The target was the FAD assembly factor SdhE from Oceanospirillaceae: MYSETDIKRLGWHCRRGMLELDVLLAPFLDQRFRSLPYEDQQRFEKLIECEDQDIFAWVMRNSEPEDPELQRIVNVILDDGQV

The starting antibody Fv, with its heavy (H:) and light (L:) chains each numbered sequentially, was: VH: QVQLQESGPGLVKPSETLSLTCTVSGGSISYYIYSWGWIRQPPGKGLEWIGSIFYDGITLYNPSLKSRVTISVDTSKNQFSLKMNSMTAADTAVYYCARGKMLFKEGLVLELAGEKQYWGQGTLVTVSS VL: QSALTQPPSVSGAPGQRVAISCTGSSANIGAGNDVHWYQQLPRTAPKLLIYGNKNRASGVPDRFSGSQSGTSASLVITGLQPEDEADYFCQSWDNSLKALVFGTGTKVTVL

Co-folded model of the target and the binder:
């Protein structure tokens, strides 16, 4: 289970210095993360450990992650009806 | 369900500043994925995007209007606003506020999740002495 | 001149098929940016019909369909009804202008 301390640590990792990522990752954590099923919370943590250029390409729909877990959480963040 | 309502003066003198407010009800302006836009339509003519703002203040402007437009958001009032300087008769139009959804292919798209109407009713602004 | 050009008007009898073109460029539709379509009834705000080139918004009848090819898009209305008499606008993003752009608008008249 994710504690508020865990979420605070995730918040620091969501500040990437890329506008496109900063407008998605931080507010997603603040607004939706706590209400997610535990499995999607784990998927989000996995996503923010990826390289910025990979995350950027996925959220811009320039490419798809090969990992189905990452595919799912990208769709959840973009609010594509995957939740 | 989300509703948007424009408010402000219907008459503006040439060279003065237009100030409009959009009040959002039935939903929160603070959702990260949505943007809040201003669009205008001169009577009998087409639609022109003016600009859009996110809840955190990040703003996109139509470059043709950018020099005289300021858009702001007040999340505590669930409102966003338009100021447009140096109004002329060419600026006479119906002004709409609208909810958009950010697309990550280099910009903003005005679309609705599902069929629900997410445009305001529009307010006519006439620029006349 | 507009970044997205539409015919000024099209007409058809009830039950017929009409098509509305939206001609763009390599900076917008041809760059792979999606096309959205709006219906505007007289004295009302625009309403989303089609998003992402071909997806109908919730509650939009099957007789409305969208498509995209190259630098152009098309909205087709089959089984034309009197209530379809309205203005129709396409919309996309233009990479060169860095702006949302709307088409010039098409008036559909039901004869």

All structures, and all verdicts on whether binding rose, fell or held, were computed rather than measured.

The first mutant combined H:Tyr32 to Leu with H:Tyr34 to Phe in CDR-H1. H:Tyr32 lay against target Leu24, Pro27, Phe28, Gln31 and Arg32, with hydrogen bonds to Gln31, Arg32 and the Ile77 backbone, while H:Tyr34 grazed target Asp79. Predicted affinity was far lower, and the starting design remained the template. No reliable binding pose emerged. Losing the well-connected ring at H:32 was a plausible cause, although the mutations were not separated.

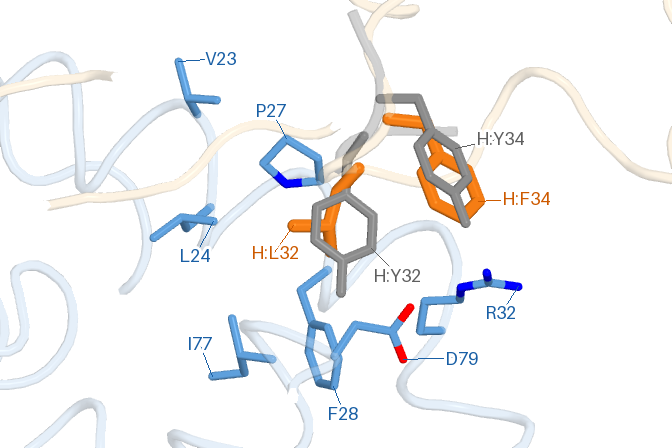
H:Tyr32 to Leu and H:Tyr34 to Phe, with old side chains gray, new ones orange, and target residues, including Pro27, Phe28, Arg32 and Asp79, blue. Dashes in these pictures mark polar contacts in a single prediction; only those that persist from model to model count as bonds in the text.

In CDR-H3, H:Phe104 to Tyr was paired with H:Lys105 to Met. The phenylalanine rested on target Leu24, Val59, Met60 and Leu78, and the lysine brushed Met60 and Arg61. The calculation favored this mutant, which became the template. In a shifted pose, H:Met105 met target Leu19 and Val23, while H:Tyr104 only skimmed Val23. H:Leu103 gained target Val23 and Leu24, H:Ile58 lost Val23, and H:Tyr34 formed a hydrogen bond to Asp79. Better coverage of the hydrophobic helix surface may explain the pair's advantage.

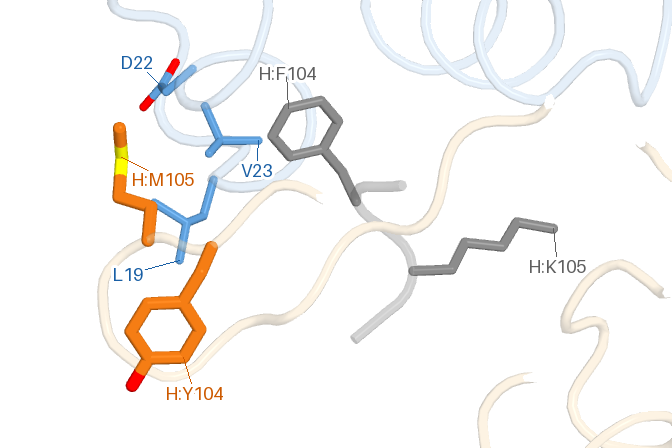
H:Phe104 to Tyr and H:Lys105 to Met near target Leu19, Asp22 and Val23, with the old binder laid onto the new pose.

L:Tyr51 to His changed a framework residue that had no stable contact with the target. It was predicted to be deleterious and was dropped. The histidine made no stable contact either, but H:Tyr31 lost target Asp79 and H:Leu108 lost target Leu19, suggesting an indirect effect.

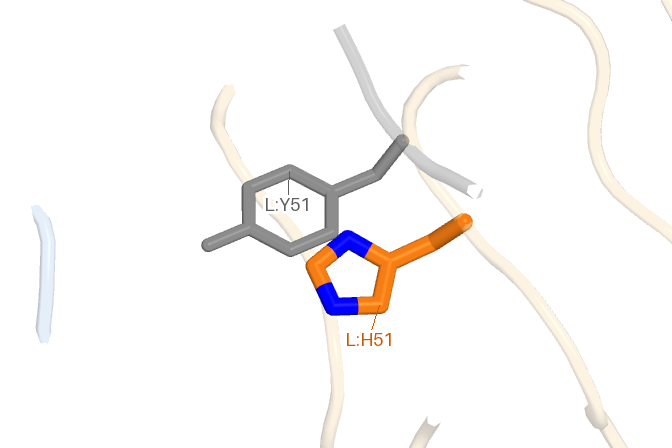
L:Tyr51 to His, with no target residue close enough to draw.

L:Asp34 to Lys reversed a charge in CDR-L1, where the aspartate had only glancing contact with target Met60. This mutant was expected to be a stronger binder and became the template. The lysine hydrogen-bonded to target Asn62, and H:Ile33 gained contact with target Leu24. The longer side chain probably reached a polar partner that aspartate could not.

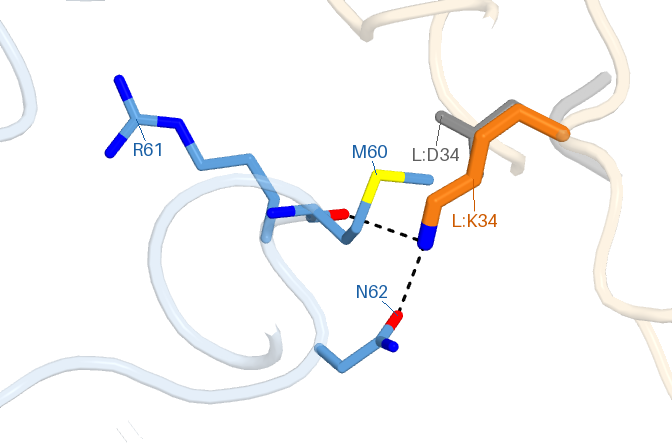
L:Asp34 to Lys beside target Met60, Arg61 and Asn62.

L:Tyr51 to His was then tried on the template carrying L:Lys34, where the tyrosine still lacked a stable target contact. Here it was predicted to be beneficial, and it was carried forward. The histidine gained no lasting partner, so the contacts did not explain the result. The effect of a mutation can evidently depend on its background.

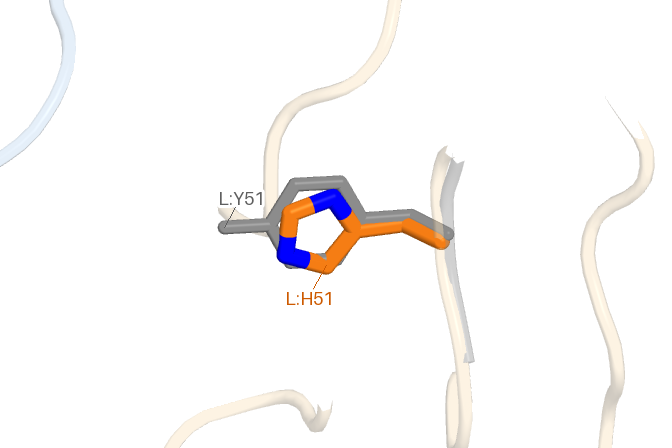
L:Tyr51 to His in the L:Lys34 background, with no target residue within drawing distance.

H:Lys116 to His replaced a CDR-H3 residue that formed a salt bridge with target Asp79 and a hydrogen bond to its backbone. Predicted affinity was lower, so the lysine stayed. Histidine kept no steady hold on the target, presumably because it is shorter and mostly uncharged at neutral pH.

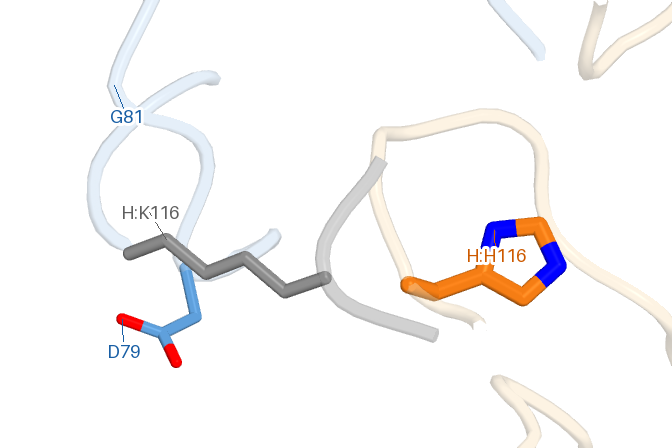
H:Lys116 to His near target Asp79 and Gly81.

The next mutant joined H:Tyr104 to Phe, a reversion, with H:Glu106 to Ser. The tyrosine lightly touched target Val23, and the glutamate lay against Leu19. The pair was strongly disfavored by the calculation and was discarded. The pose moved, placing H:Phe104 on target Glu20 and Met60 and leaving H:Ser106 without a steady partner. H:Tyr32 gained target Leu24 and a hydrogen bond to Arg32, but H:Ile33 lost Leu24, and both the H:Tyr31 packing and the H:Tyr34 hydrogen bond at target Asp79 disappeared. These losses may have outweighed the gains, though neither mutation could be blamed alone.

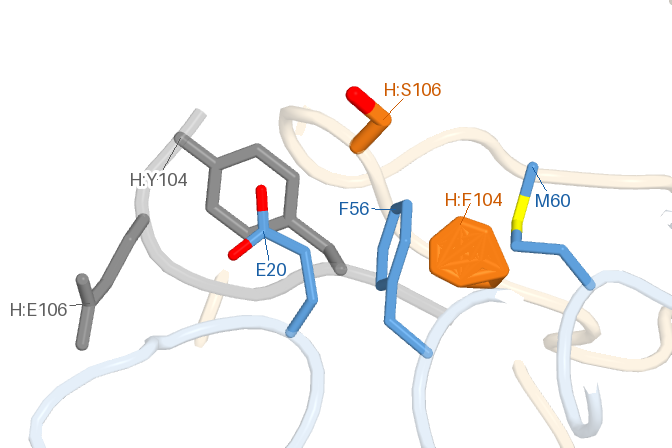
H:Tyr104 to Phe and H:Glu106 to Ser near target Glu20, Phe56 and Met60, with the old binder laid onto the new pose.

H:Leu110 to Phe enlarged a CDR-H3 side chain that rested on target Glu20. It was expected to reduce affinity sharply and was not kept. The ring still touched Glu20, and H:Tyr32 gained target Leu24, but H:Leu108 lost Leu19 and Glu20, and L:Lys34 no longer packed against Met60. The extra bulk probably disturbed how the neighboring residues sat.

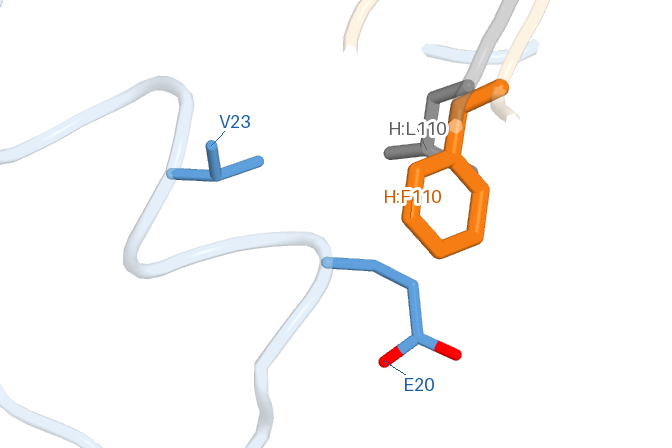
H:Leu110 to Phe beside target Glu20 and Val23.

H:Ile33 to Val came together with H:Lys101 to Phe. The isoleucine spanned target Leu24 and Leu78; the lysine lay along Leu78, hydrogen-bonded to its backbone and formed a salt bridge with target Asp80. This mutant was expected to be a much weaker binder, and the template stood. Valine only grazed target Leu24, Ile77 and Asp79, while phenylalanine retained Leu78 packing without the polar bonds. H:Leu108 also lost target Leu19. Both looser packing and the missing charge could have contributed.

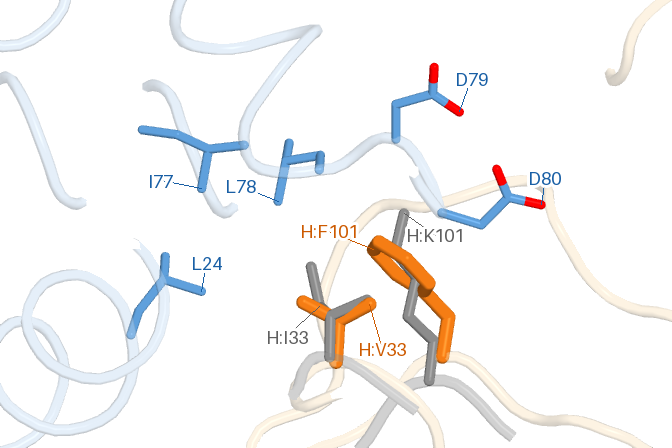
H:Ile33 to Val and H:Lys101 to Phe among target Leu24, Ile77, Leu78, Asp79 and Asp80.

Back in CDR-H1, H:Tyr31 to Asp accompanied H:Tyr32 to Trp. H:Tyr31 contacted target Arg32 and Asp79, hydrogen-bonding to the arginine. H:Tyr32 nestled against target Pro27, Phe28, Gln31 and Arg32, with backbone-mediated hydrogen bonds to Gln31 and Ile77. Predicted affinity fell steeply, and both tyrosines were retained. The mutant could not be placed with confidence. Aspartate might have been repelled by target Asp79, or tryptophan might have been too large for its site.

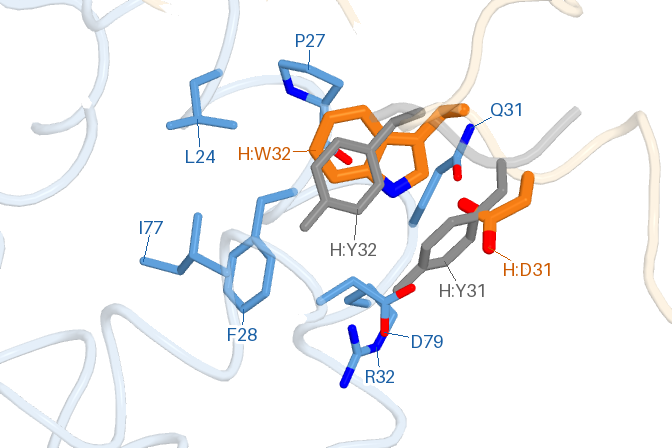
H:Tyr31 to Asp and H:Tyr32 to Trp laid onto the template's pose, near target Pro27, Phe28, Gln31, Arg32 and Asp79.

H:Lys116 to Gln put a neutral amide in place of the amine paired with target Asp79. The calculation disfavored it, leaving the template unchanged. Like histidine, glutamine made no persistent target contact. Together, the two mutants suggested that hydrogen-bonding ability was insufficient here without lysine's charge and reach.

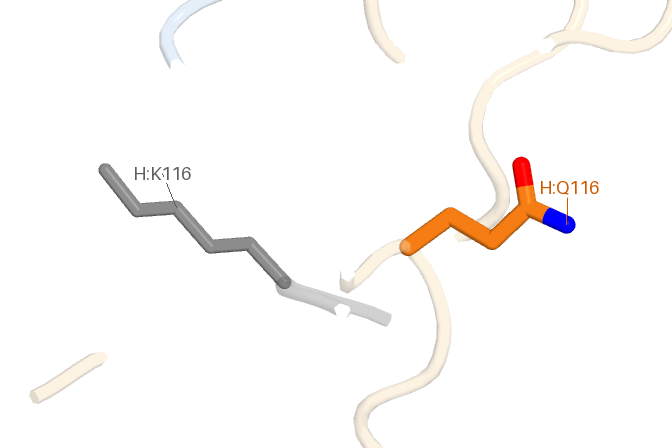
H:Lys116 to Gln, with the old binder laid onto the new pose and no target residue near enough to draw.

H:Tyr32 to Arg changed only the ring seated against target Pro27, Phe28, Gln31 and Arg32. The mutation was predicted to be highly deleterious and was rejected. No dependable pose was found. A likely reason was the loss of aromatic packing combined with a new positive charge beside target Arg32.

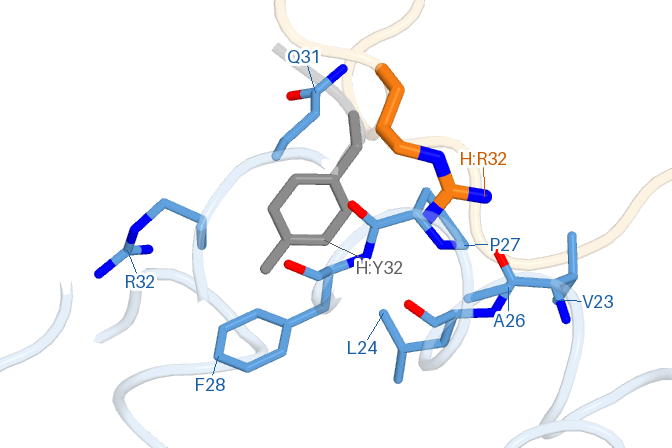
H:Tyr32 to Arg laid onto the template's pose, near target Pro27, Phe28, Gln31 and Arg32.

H:Leu103 to Ile exchanged isomers at a CDR-H3 position touching target Val23 and Leu24. Predicted affinity was much lower, so leucine remained. Isoleucine touched the same residues, while H:Glu106 lost target Leu19 and H:Lys116 gained target Gln82. These small differences hardly explained so large a penalty, although branching closer to the backbone may have strained the loop.

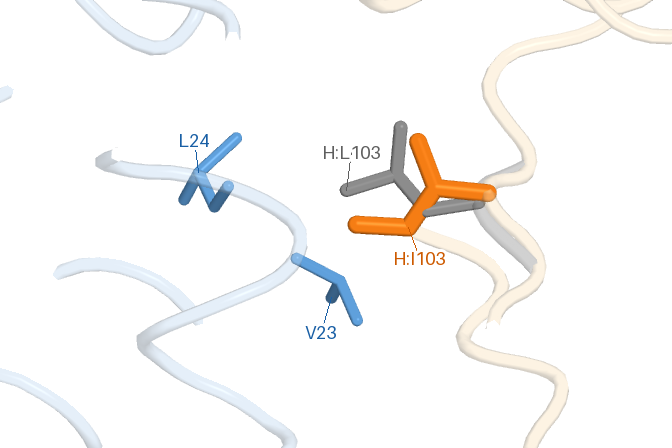
H:Leu103 to Ile against target Val23 and Leu24.

H:Met105 to His altered the residue covering target Leu19 and Val23. It was predicted to be roughly neutral, and the template kept methionine. Histidine covered the same residues, although H:Glu106 lost Leu19. The position apparently tolerated a more polar side chain that preserved the packing.

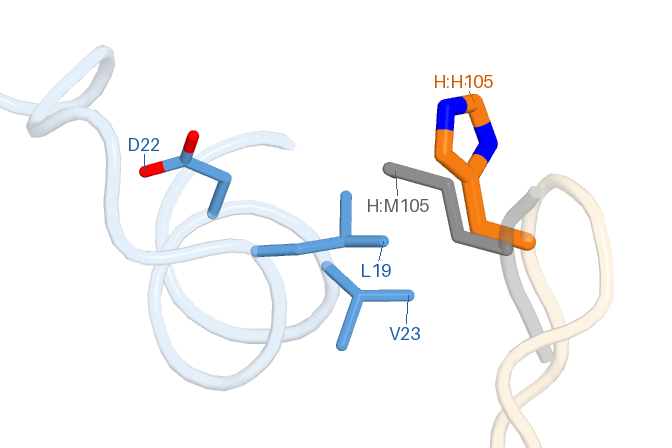
H:Met105 to His beside target Leu19, Asp22 and Val23.

H:Tyr32 to Glu introduced an acid where the ring met target Pro27, Phe28, Gln31 and Arg32 and bonded to the Ile77 backbone. It was expected to reduce affinity and was not adopted. Glutamate formed a salt bridge with Arg32 and still touched Pro27 and Gln31, but lost Phe28 and Ile77. Elsewhere, H:Tyr55, H:Met105 and H:Leu110 gained packing, while H:Ser30, H:Ile33 and H:Lys101 lost their links to target Gln31, Leu24 and Asp80, respectively. Complementary charge probably made glutamate less costly than arginine, without making up for the ring.

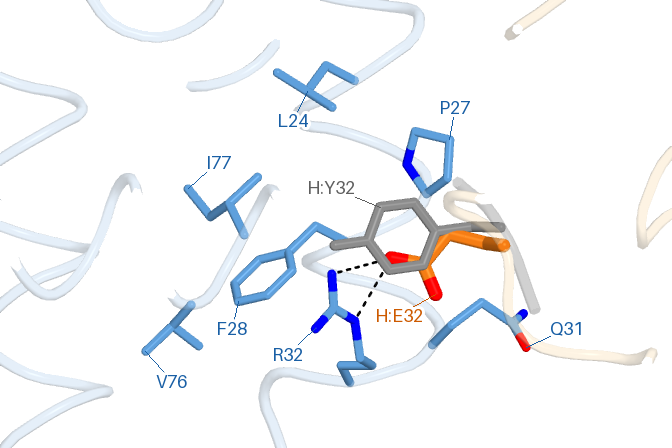
H:Tyr32 to Glu among target Pro27, Phe28, Gln31, Arg32 and Ile77.

H:Tyr31 to Asn shortened the residue that hydrogen-bonded to target Arg32 and lay against both Arg32 and Asp79. The calculation strongly disfavored it, and tyrosine stayed. No trustworthy pose was obtained. Since asparagine is uncharged, this suggested that losing the ring's reach and surface was damaging even without charge repulsion.

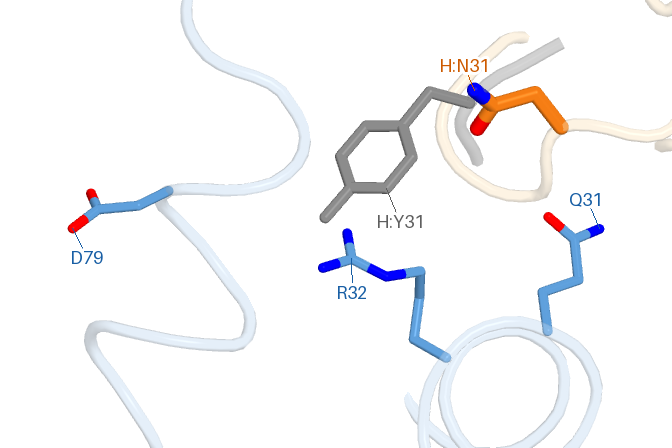
H:Tyr31 to Asn near target Gln31, Arg32 and Asp79.

The best design carried H:Phe104 to Tyr, H:Lys105 to Met, L:Asp34 to Lys and L:Tyr51 to His. It had a confidently modelled interface and far higher predicted affinity than the start. Its sequence was: VH: QVQLQESGPGLVKPSETLSLTCTVSGGSISYYIYSWGWIRQPPGKGLEWIGSIFYDGITLYNPSLKSRVTISVDTSKNQFSLKMNSMTAADTAVYYCARGKMLYMEGLVLELAGEKQYWGQGTLVTVSS VL: QSALTQPPSVSGAPGQRVAISCTGSSANIGAGNKVHWYQQLPRTAPKLLIHGNKNRASGVPDRFSGSQSGTSASLVITGLQPEDEADYFCQSWDNSLKALVFGTGTKVTVL

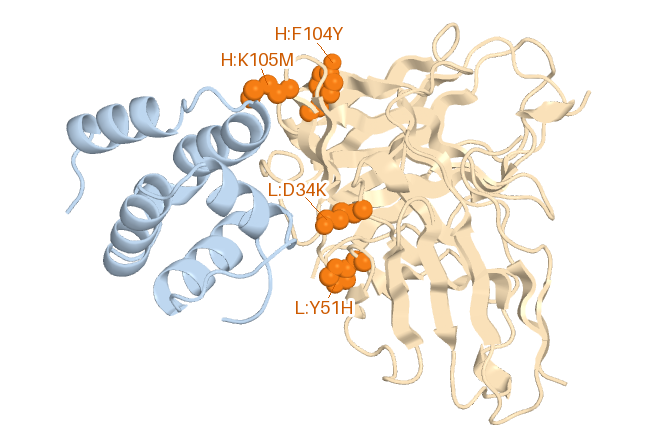
The whole final complex, with the target pale blue, the binder pale orange, and side chains that differ from the start as orange spheres.

Against this target, the predictions favored a CDR-H1 with tyrosines at H:31 and H:32, gripping the helical surface from target Pro27 to Arg32, supported by H:Ile33 on Leu24 and Leu78 and by H:Tyr34 on Asp79. They favored well-fitted, mostly nonpolar CDR-H3 side chains over target Leu19, Glu20, Val23 and Leu24: leucine at H:103 and H:110, and methionine or histidine at H:105, in a loop that also held H:Tyr104, H:Glu106 and H:Leu108. Lysines suited the target's polar loops, with H:116 at Asp79, H:101 at Asp80 and L:34 at Asn62. Histidine at L:51 was favored only once L:Lys34 was present.

The predictions argued against replacing the H:31 or H:32 rings, removing positive charge opposite the target's acidic loop, and changing the bulk at H:110 or the branching at H:103, however conservative those mutations looked.